The target is a STAS domain-containing protein from Flavobacteriaceae.

Target sequence: MALQVKIQNQMLEVLGELTSENTLILKDHLDNFLNEFDNIILNLENVTVLEESSAITMEQMYLEYIQNRKGIQIIGKQNQHIAGVMKQTKTSYILCNDRV

Starting minibinder sequence: QLLPFPPEDFTSFSDLRDAVSRALDEALRDPDATIEDFTDLFMDVRRAVRNLSDRLEAEGGGDDEEAEEEEDEIFELLRRLRDVIEELARRESQ

Modelled complex:
Amino acid sequence: MALQVKIQNQMLEVLGELTSENTLILKDHLDNFLNEFDNIILNLENVTVLEESSAITMEQMYLEYIQNRKGIQIIGKQNQHIAGVMKQTKTSYILCNDRV
Amino acid sequence: QLLPFPPEDFTSFSDLRDAVSRALDEALRDPDATIEDFTDLFMDVRRAVRNLSDRLEAEGGGDDEEAEEEEDEIFELLRRLRDVIEELARRESQ
Repeated sequence: MALQVKIQNQMLEVLGELTSENTLILKDHLDNFLNEFDNIILNLENVTVLEESSAITMEQMYLEYIQNRKGIQIIGKQNQHIAGVMKQTKTSYILCNDRV
Repeated sequence: QLLPFPPEDFTSFSDLRDAVSRALDEALRDPDATIEDFTDLFMDVRRAVRNLSDRLEAEGGGDDEEAEEEEDEIFELLRRLRDVIEELARRESQ
């Protein structure tokens, strides 16, 4: 399944499926951007599938960024495709208010 | 360290919830508290709640409804901590 990442105006939009195999690709994009900039919005509104392992990995990435004083805001609270997995894995607390 | 015990030493969600509530209230009233203090508290609380959750799961006690409610309260406190950290970070960047 195709994963697409689009970066525009300090927003990284993720489209498609987040799986154990491709979540580290997302991490590479975020790390590269945050090497040059202090903050980013990670937009999960268009994610169609989220595996449990990917939710756990995203939480670990979030904790790492918070620890290193990087500004990350993760939106997608209204996305029903990810809500169940994030509740099951106890990771939904990393989501903030949606903008769009 | 704002918690009374190391994160791995908590043995109940109720004790952790009460300790986190107290620590957060004290830090919010402390004019010398820094973004690092709130970040350290956040990381310690997240470690403690995960350790308790893993221990409960390993002991086969995953259907304790009261424990689940107490765990949910701790995640609400984590959300409050995140909001405080984000607000402080916003102020520093201005």

All structures and effects on binding below are a model's predictions, presumably reasonable but not measured.

Problem: In the starting design, binder Phe42 packs against target Tyr62, Leu63 and Tyr93, binder Arg46 pairs with target Glu59 and touches Leu63, and binder Phe75 rests on target Lys90 and Tyr93. How do Phe42→Tyr, Arg46→Phe and Phe75→Ile alter the interaction?

Solution: The predicted interaction is greatly diminished, so the starting sequence remains the working design. The mutant cannot be placed reliably on the target, which leaves no contacts to explain the loss.

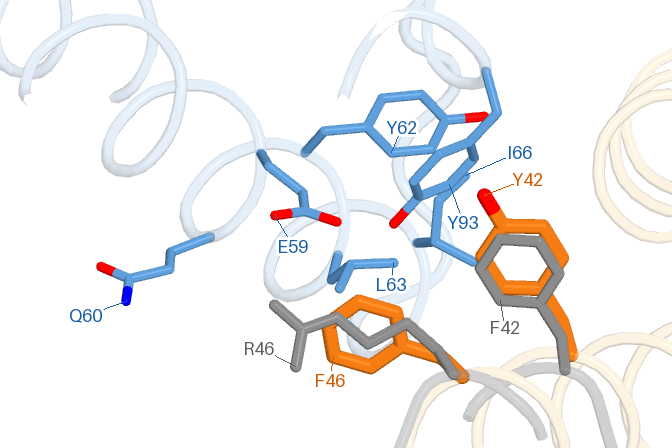
Phe42→Tyr and Arg46→Phe, with old side chains gray, new ones orange and target residues, including Glu59, Tyr62 and Tyr93, blue. Here and below, any dashes link polar atoms that lie close in one sampled model; the text follows the consensus of the predictions, so the two can differ.

Problem: Binder Thr39 grazes target Ile66 and Gln67, binder Met43 lies against target Leu63 and Gln67, and binder Leu78 meets target Tyr93. How does the mutant with Thr39→Ala, Met43→Ile and Leu78→Val bind compared with the working design?

Solution: It is predicted to bind much more weakly. Ala39 touches target Gln67, Ile43 keeps only target Leu63, and Val78 still meets target Tyr93. Shorter or β-branched side chains may fill this helical interface less well.

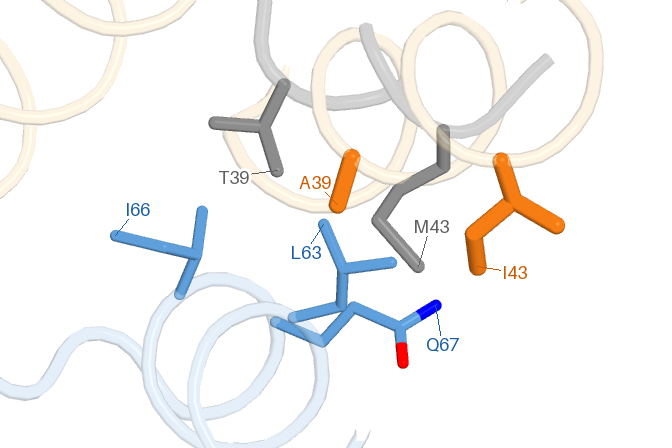
Met43→Ile and Thr39→Ala beside target Leu63, Ile66 and Gln67.

Problem: Binder Met43 covers target Leu63 and Gln67, binder Arg46 forms a salt bridge with target Glu59, and binder Phe75 contacts target Lys90 and Tyr93. Are Met43→Phe, Arg46→Phe and Phe75→Tyr together favourable or unfavourable for binding?

Solution: Unfavourable, in the prediction. Phe43 and Tyr75 keep their predecessors' partners, while Phe46 lies against target Leu63 and Tyr93 without the salt bridge. The new rings may crowd each other around target Leu63.

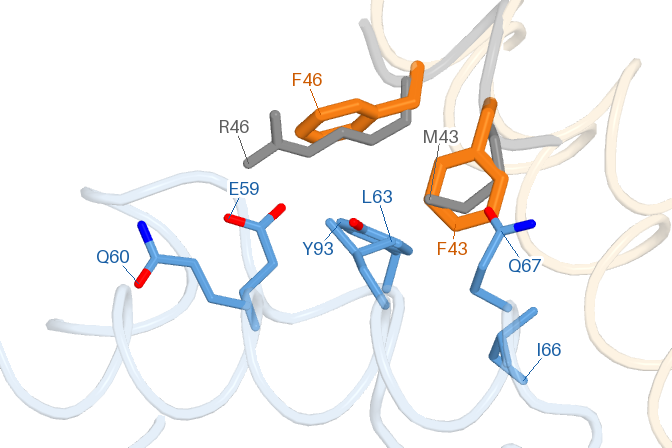
Arg46→Phe and Met43→Phe near target Glu59, Leu63, Gln67 and Tyr93.

Problem: Binder Glu36 pairs with target Arg69, binder Met43 sits on target Leu63 and Gln67, and binder Glu86 skims target Ile72 and Gln73. How do Glu36→Gln, Met43→Leu and Glu86→Asn alter the interaction?

Solution: The predicted interaction is greatly enhanced, and this mutant becomes the working design. Gln36 gives up the salt bridge, Leu43 keeps the same partners, and Asn86 settles against target Gln73. Binder Arg46 also gains packing and a hydrogen bond with target Tyr93. Leucine may supply methionine's contacts with less flexibility, though no substitution can be credited alone.

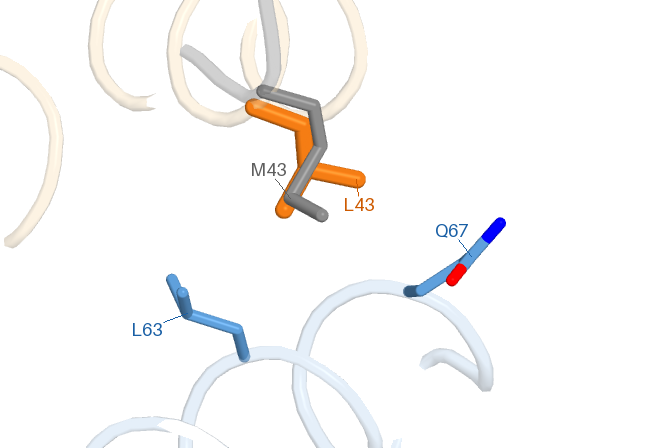
Met43→Leu beside target Leu63 and Gln67.

Problem: Binder Arg46 engages target Glu59 and Tyr93, binder Glu71 pairs with target Lys90, and binder Ala89 has no lasting contact. How does the mutant with Arg46→Val, Glu71→Tyr and Ala89→Ile bind compared with the working design?

Solution: It is expected to bind more weakly. Val46 meets target Leu63 and Tyr93, Ile89 reaches target Arg69 and Gly71, and Tyr71 leans on target Lys90. Losing the charge pair with that lysine may outweigh the added packing.

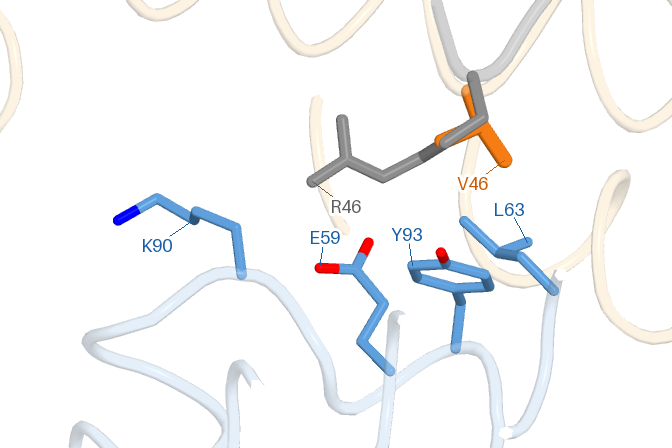
Arg46→Val among target Glu59, Leu63, Lys90 and Tyr93.

Problem: Binder Leu43 contacts target Leu63 and Gln67, binder Asp72 brushes target Lys90, and binder Ile85 rests on target Ile66. Are Leu43→Ala, Asp72→Arg and Ile85→Val favourable or unfavourable?

Solution: Unfavourable, as modelled. Ala43 no longer reaches target Leu63, Arg72 finds no stable partner, and Val85 stays on target Ile66. Thinner hydrophobic cover over the target helix is a likely cause.

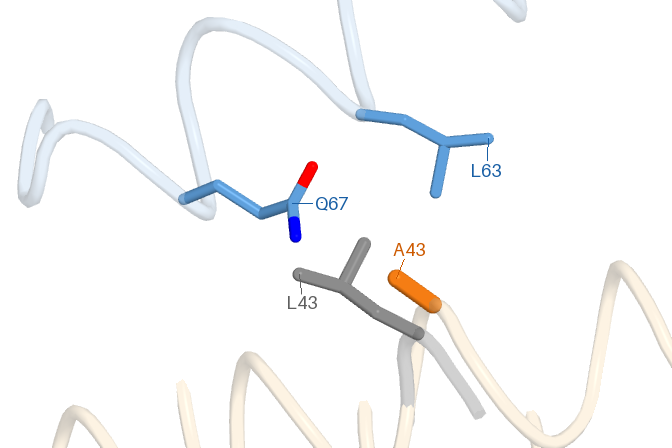
Leu43→Ala beside target Leu63 and Gln67.

Problem: Binder Thr39 now rests on target Ile66, while binder Gln1, in a loop, and Ala89, in helix 3, make no lasting contact. How do Gln1→Ser, Thr39→Ile and Ala89→Ile alter the interaction?

Solution: The computed interaction is enhanced, and all three substitutions enter the working design. Ser1 stays free, Ile39 keeps target Ile66, and Ile89 spreads over target Arg69, Lys70 and Gly71, although binder Asn86 loses its packing with target Gln73. One or both isoleucines probably help by burying more nonpolar surface.

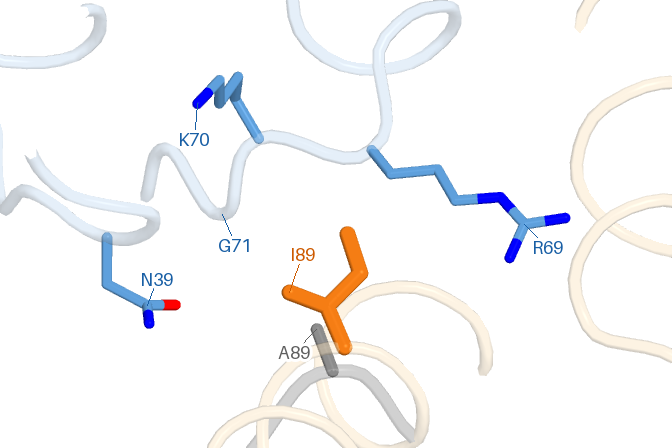
Ala89→Ile near target Asn39, Arg69, Lys70 and Gly71.

Problem: Binder Ile35 lies against target Arg69, binder Arg46 bonds to target Glu59 and Tyr93, and binder Gly62 sits in a loop without a target partner. How does the mutant with Ile35→Leu, Arg46→Val and Gly62→Leu bind compared with the working design?

Solution: It is predicted to bind about equally well, so nothing is carried forward. Leu35 keeps target Arg69, Leu62 stays free, and Val46 touches target Leu63 and Tyr93. Binder Arg50 gains hydrogen bonds to the backbone of target Thr89 and Lys90, perhaps offsetting the lost bonds.

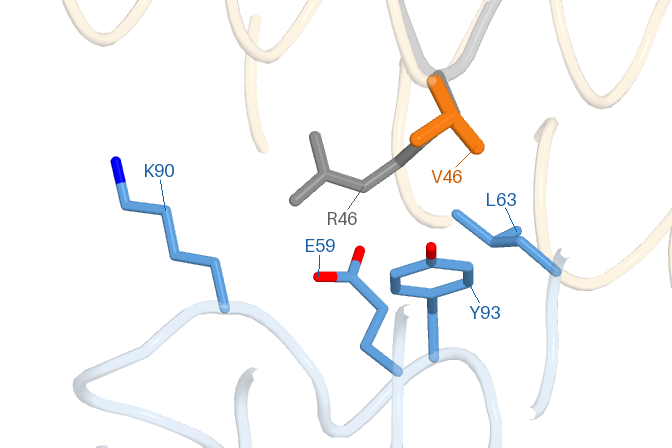
Arg46→Val with target Glu59, Leu63, Lys90 and Tyr93.

Problem: Binder Ile35 contacts target Arg69, binder Glu71 both packs and pairs with target Lys90, and binder Asp83 has no regular partner. Are Ile35→Gln, Glu71→Asp and Asp83→Tyr favourable or unfavourable?

Solution: Unfavourable, by prediction. Gln35 only grazes target Arg69, Asp71 keeps the salt bridge without the packing, and Tyr83 adds no contact. This suggests that covering the nonpolar stems of the target's basic side chains is useful.

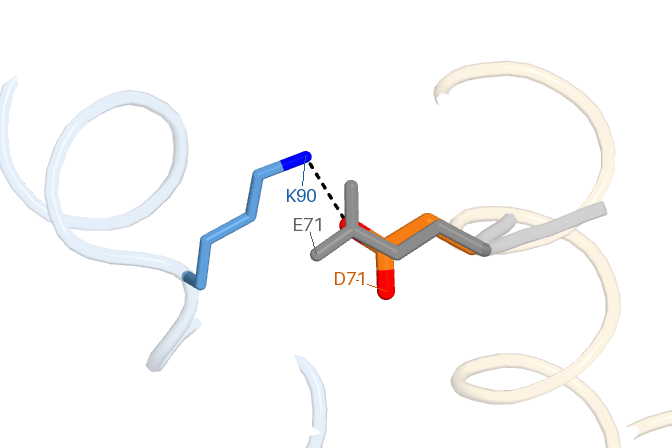
Glu71→Asp beside target Lys90.

Problem: Binder Phe42 sits among target Tyr62, Leu63 and Tyr93, binder Arg79 touches target Tyr93 near the like-charged Lys77, and binder Ile85 meets target Ile66. How do Phe42→Asn, Arg79→Gln and Ile85→Ala alter the interaction?

Solution: The modelled interaction is sharply diminished. Asn42 trades the ring's packing for a hydrogen bond to target Tyr62, Ala85 falls short of target Ile66, and Gln79 retains target Tyr93. Hollowing out the hydrophobic centre probably costs far more than easing the charge repulsion returns.

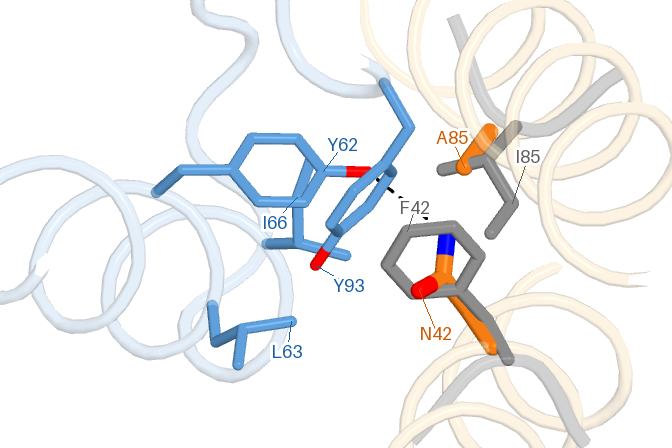
Phe42→Asn and Ile85→Ala near target Tyr62, Leu63, Ile66 and Tyr93.

Problem: Binder Ile39 touches target Ile66, and binder Leu43 covers target Leu63 and Gln67. Binder Arg82 lies against target Tyr62 and Cys96 and bonds to the backbone of target Tyr93 and Leu95. How does the mutant with Ile39→Phe, Leu43→Ser and Arg82→Met bind compared with the working design?

Solution: It is predicted to bind far more weakly. Phe39 spans target Ile66 and Gln67, Ser43 loses contact, and Met82 meets target Tyr62, Ile66 and Tyr93 without the backbone bonds. As with alanine, a small residue at binder position 43 may leave target Leu63 poorly covered.

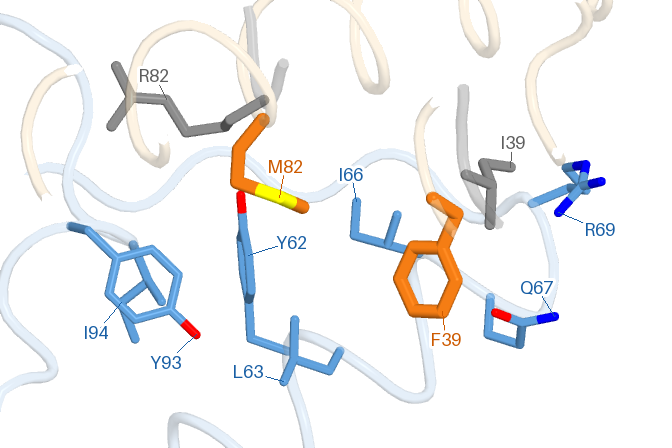
Arg82→Met and Ile39→Phe near target Tyr62, Ile66, Gln67 and Tyr93.

Problem: Binder Phe42 contacts target Tyr62, Leu63 and Tyr93, binder Ile89 covers target Arg69 through Gly71, and binder Arg90 has no lasting partner. Are Phe42→Trp, Ile89→Glu and Arg90→Ser favourable or unfavourable?

Solution: Strongly unfavourable, as computed. Trp42 additionally reaches target Ile66, Glu89 exchanges its packing for a salt bridge with target Arg69, and Ser90 stays free. Binder Leu43 slips off target Leu63, so the bulkier ring may be displacing its neighbours.

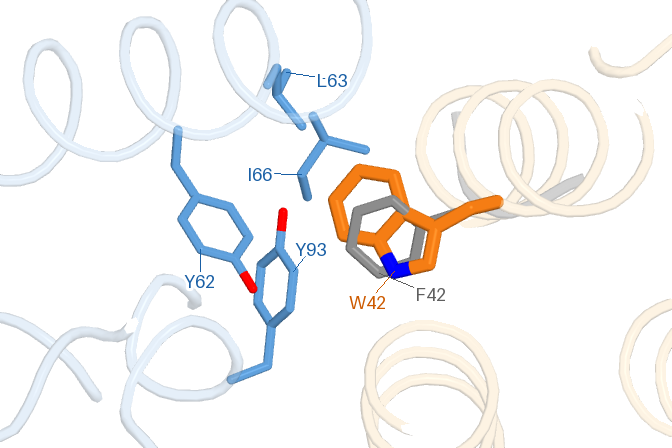
Phe42→Trp among target Tyr62, Leu63, Ile66 and Tyr93.

Problem: Binder Gln36 now hydrogen-bonds to target Arg69, binder Leu43 meets target Leu63 and Gln67, and binder Ile89 lies along target Arg69 through Gly71. How do Gln36→Glu, Leu43→Phe and Ile89→Arg alter the interaction?

Solution: The predicted interaction is diminished. Glu36 restores its salt bridge, Phe43 and Arg89 keep the old partners, and Arg89 adds a hydrogen bond to target Asn39. However, binder Ile35, Ile39 and Phe42 lose packing with target Arg69, Ile66 and Tyr62, respectively, suggesting that the larger residues unseat helix 2.

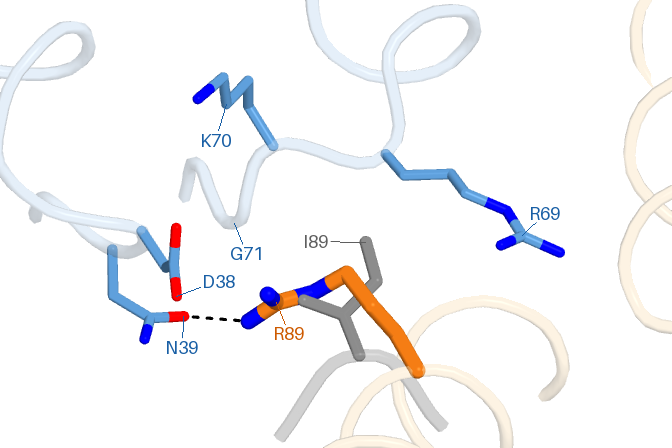
Ile89→Arg near target Asn39, Arg69, Lys70 and Gly71.

Problem: Binder Gln36 bonds to target Arg69, binder Arg46 to target Glu59 and Tyr93, and binder Glu71 to target Lys90. How does the mutant with Gln36→Arg, Arg46→Tyr and Glu71→Asp bind compared with the working design?

Solution: It is expected to bind much more weakly. Arg36 turns to the backbone of target Gln67, Tyr46 leaves target Tyr93 to contact Glu59, Gln60 and Leu63, and Asp71 keeps only the salt bridge. Positive charge near target Arg69, a poorly fitting ring and reduced packing on target Lys90 could each contribute.

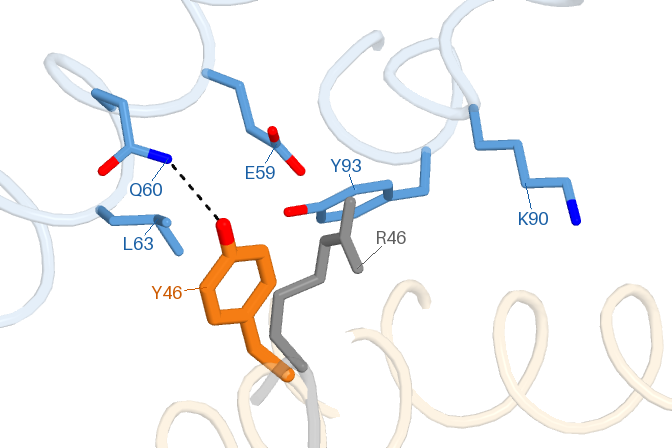
Arg46→Tyr near target Glu59, Gln60, Leu63 and Tyr93.

Problem: Binder Phe75 rests on target Lys90 and Tyr93, binder Arg82 bonds to the backbone of target Tyr93 and Leu95, and binder Arg90 is unengaged. Are Phe75→Tyr, Arg82→Leu and Arg90→Lys favourable or unfavourable?

Solution: Neither; the prediction looks neutral, and the working design stands. Tyr75 keeps the same partners, Leu82 nestles against target Tyr62, Ile66 and Tyr93, and binder Lys90 skims target Asn39 and Gln73. Hydrophobic packing may compensate for the missing backbone bonds.

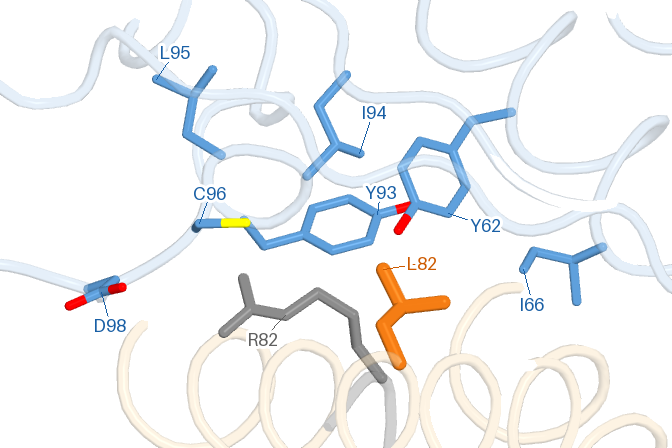
Arg82→Leu near target Tyr62, Ile66, Tyr93 and Leu95.

Problem: Binder Leu43 touches target Leu63 and Gln67, binder Glu71 pairs with target Lys90, and binder Arg79 lies on target Tyr93 near Lys77. How do Leu43→Met, Glu71→Val and Arg79→Tyr alter the interaction?

Solution: The computed interaction is greatly diminished. Met43 extends to target Ile66 and Tyr79 keeps target Tyr93, but Val71 loses target Lys90 entirely. The broken salt bridge is a plausible cause, perhaps compounded by the return to flexible methionine.

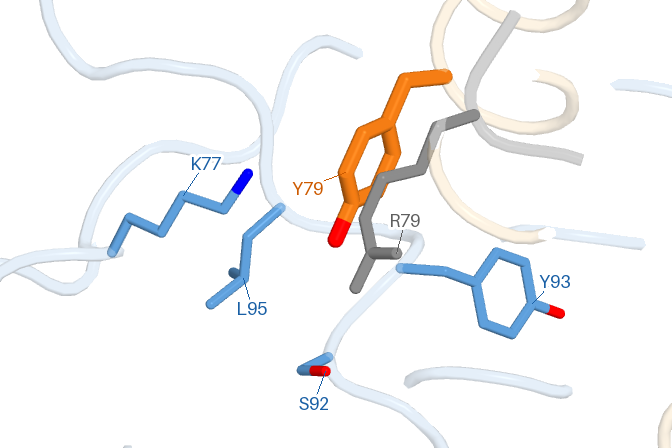
Arg79→Tyr near target Lys77, Ser92, Tyr93 and Leu95.

Problem: Binder Arg46 and Arg50 pair with target Glu59, and binder Arg82 holds the backbone of target Tyr93 and Leu95. How does the mutant with Arg46→Ala, Arg50→Glu and Arg82→Gln bind compared with the working design?

Solution: It is predicted to bind more weakly. Ala46 hardly reaches the target, Glu50 has no stable contact, and Gln82 bonds to target Tyr62 and the Tyr93 backbone. Unlike in the neutral Val46 mutant, binder Arg50 is not there to compensate, which may explain the loss.

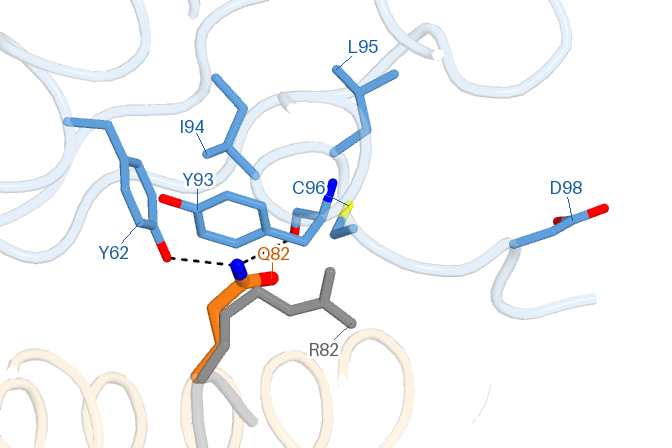
Arg82→Gln near target Tyr62, Tyr93, Leu95 and Cys96.

The best design overall carries Glu36→Gln, Met43→Leu and Glu86→Asn together with Gln1→Ser, Thr39→Ile and Ala89→Ile. Its interface is confidently modelled, and it is predicted to bind far better than the starting design.

Final sequence: SLLPFPPEDFTSFSDLRDAVSRALDEALRDPDATIQDFIDLFLDVRRAVRNLSDRLEAEGGGDDEEAEEEEDEIFELLRRLRDVINELIRRESQ

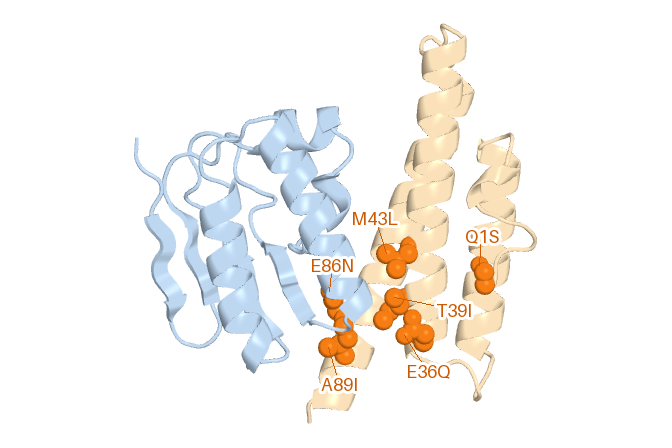
The final complex, with the target pale blue, the binder pale orange and side chains that differ from the start as orange spheres.

The predictions favour a closely fitted hydrophobic centre, built from binder helices 2 and 3, over target Tyr62, Leu63, Ile66 and Tyr93. On the binder this means phenylalanine at 42, leucine at 43 and 78, isoleucine at 39 and 85, and an aromatic ring at 75. Binder Ile35 and Ile89 extend the packing to the target loop around Arg69, where neutral binder Gln36 supplies a hydrogen bond.

At the rim, they favour binder Glu71, long enough both to pair and to pack with target Lys90, and positive charge from binder Arg46 or Arg50 near target Glu59. Binder positions 46 and 82 allow some freedom, since valine and leucine, respectively, replace arginine in mutants with little predicted change.

Because substitutions come in groups, each preference is an inference. The predictions argue against small or polar residues in the binder's centre, larger rings at 42, aromatic residues at 43 or 46, charge at 89 and replacing Glu71. They also discourage gaining a salt bridge or hydrogen bond at the expense of packing that already fits.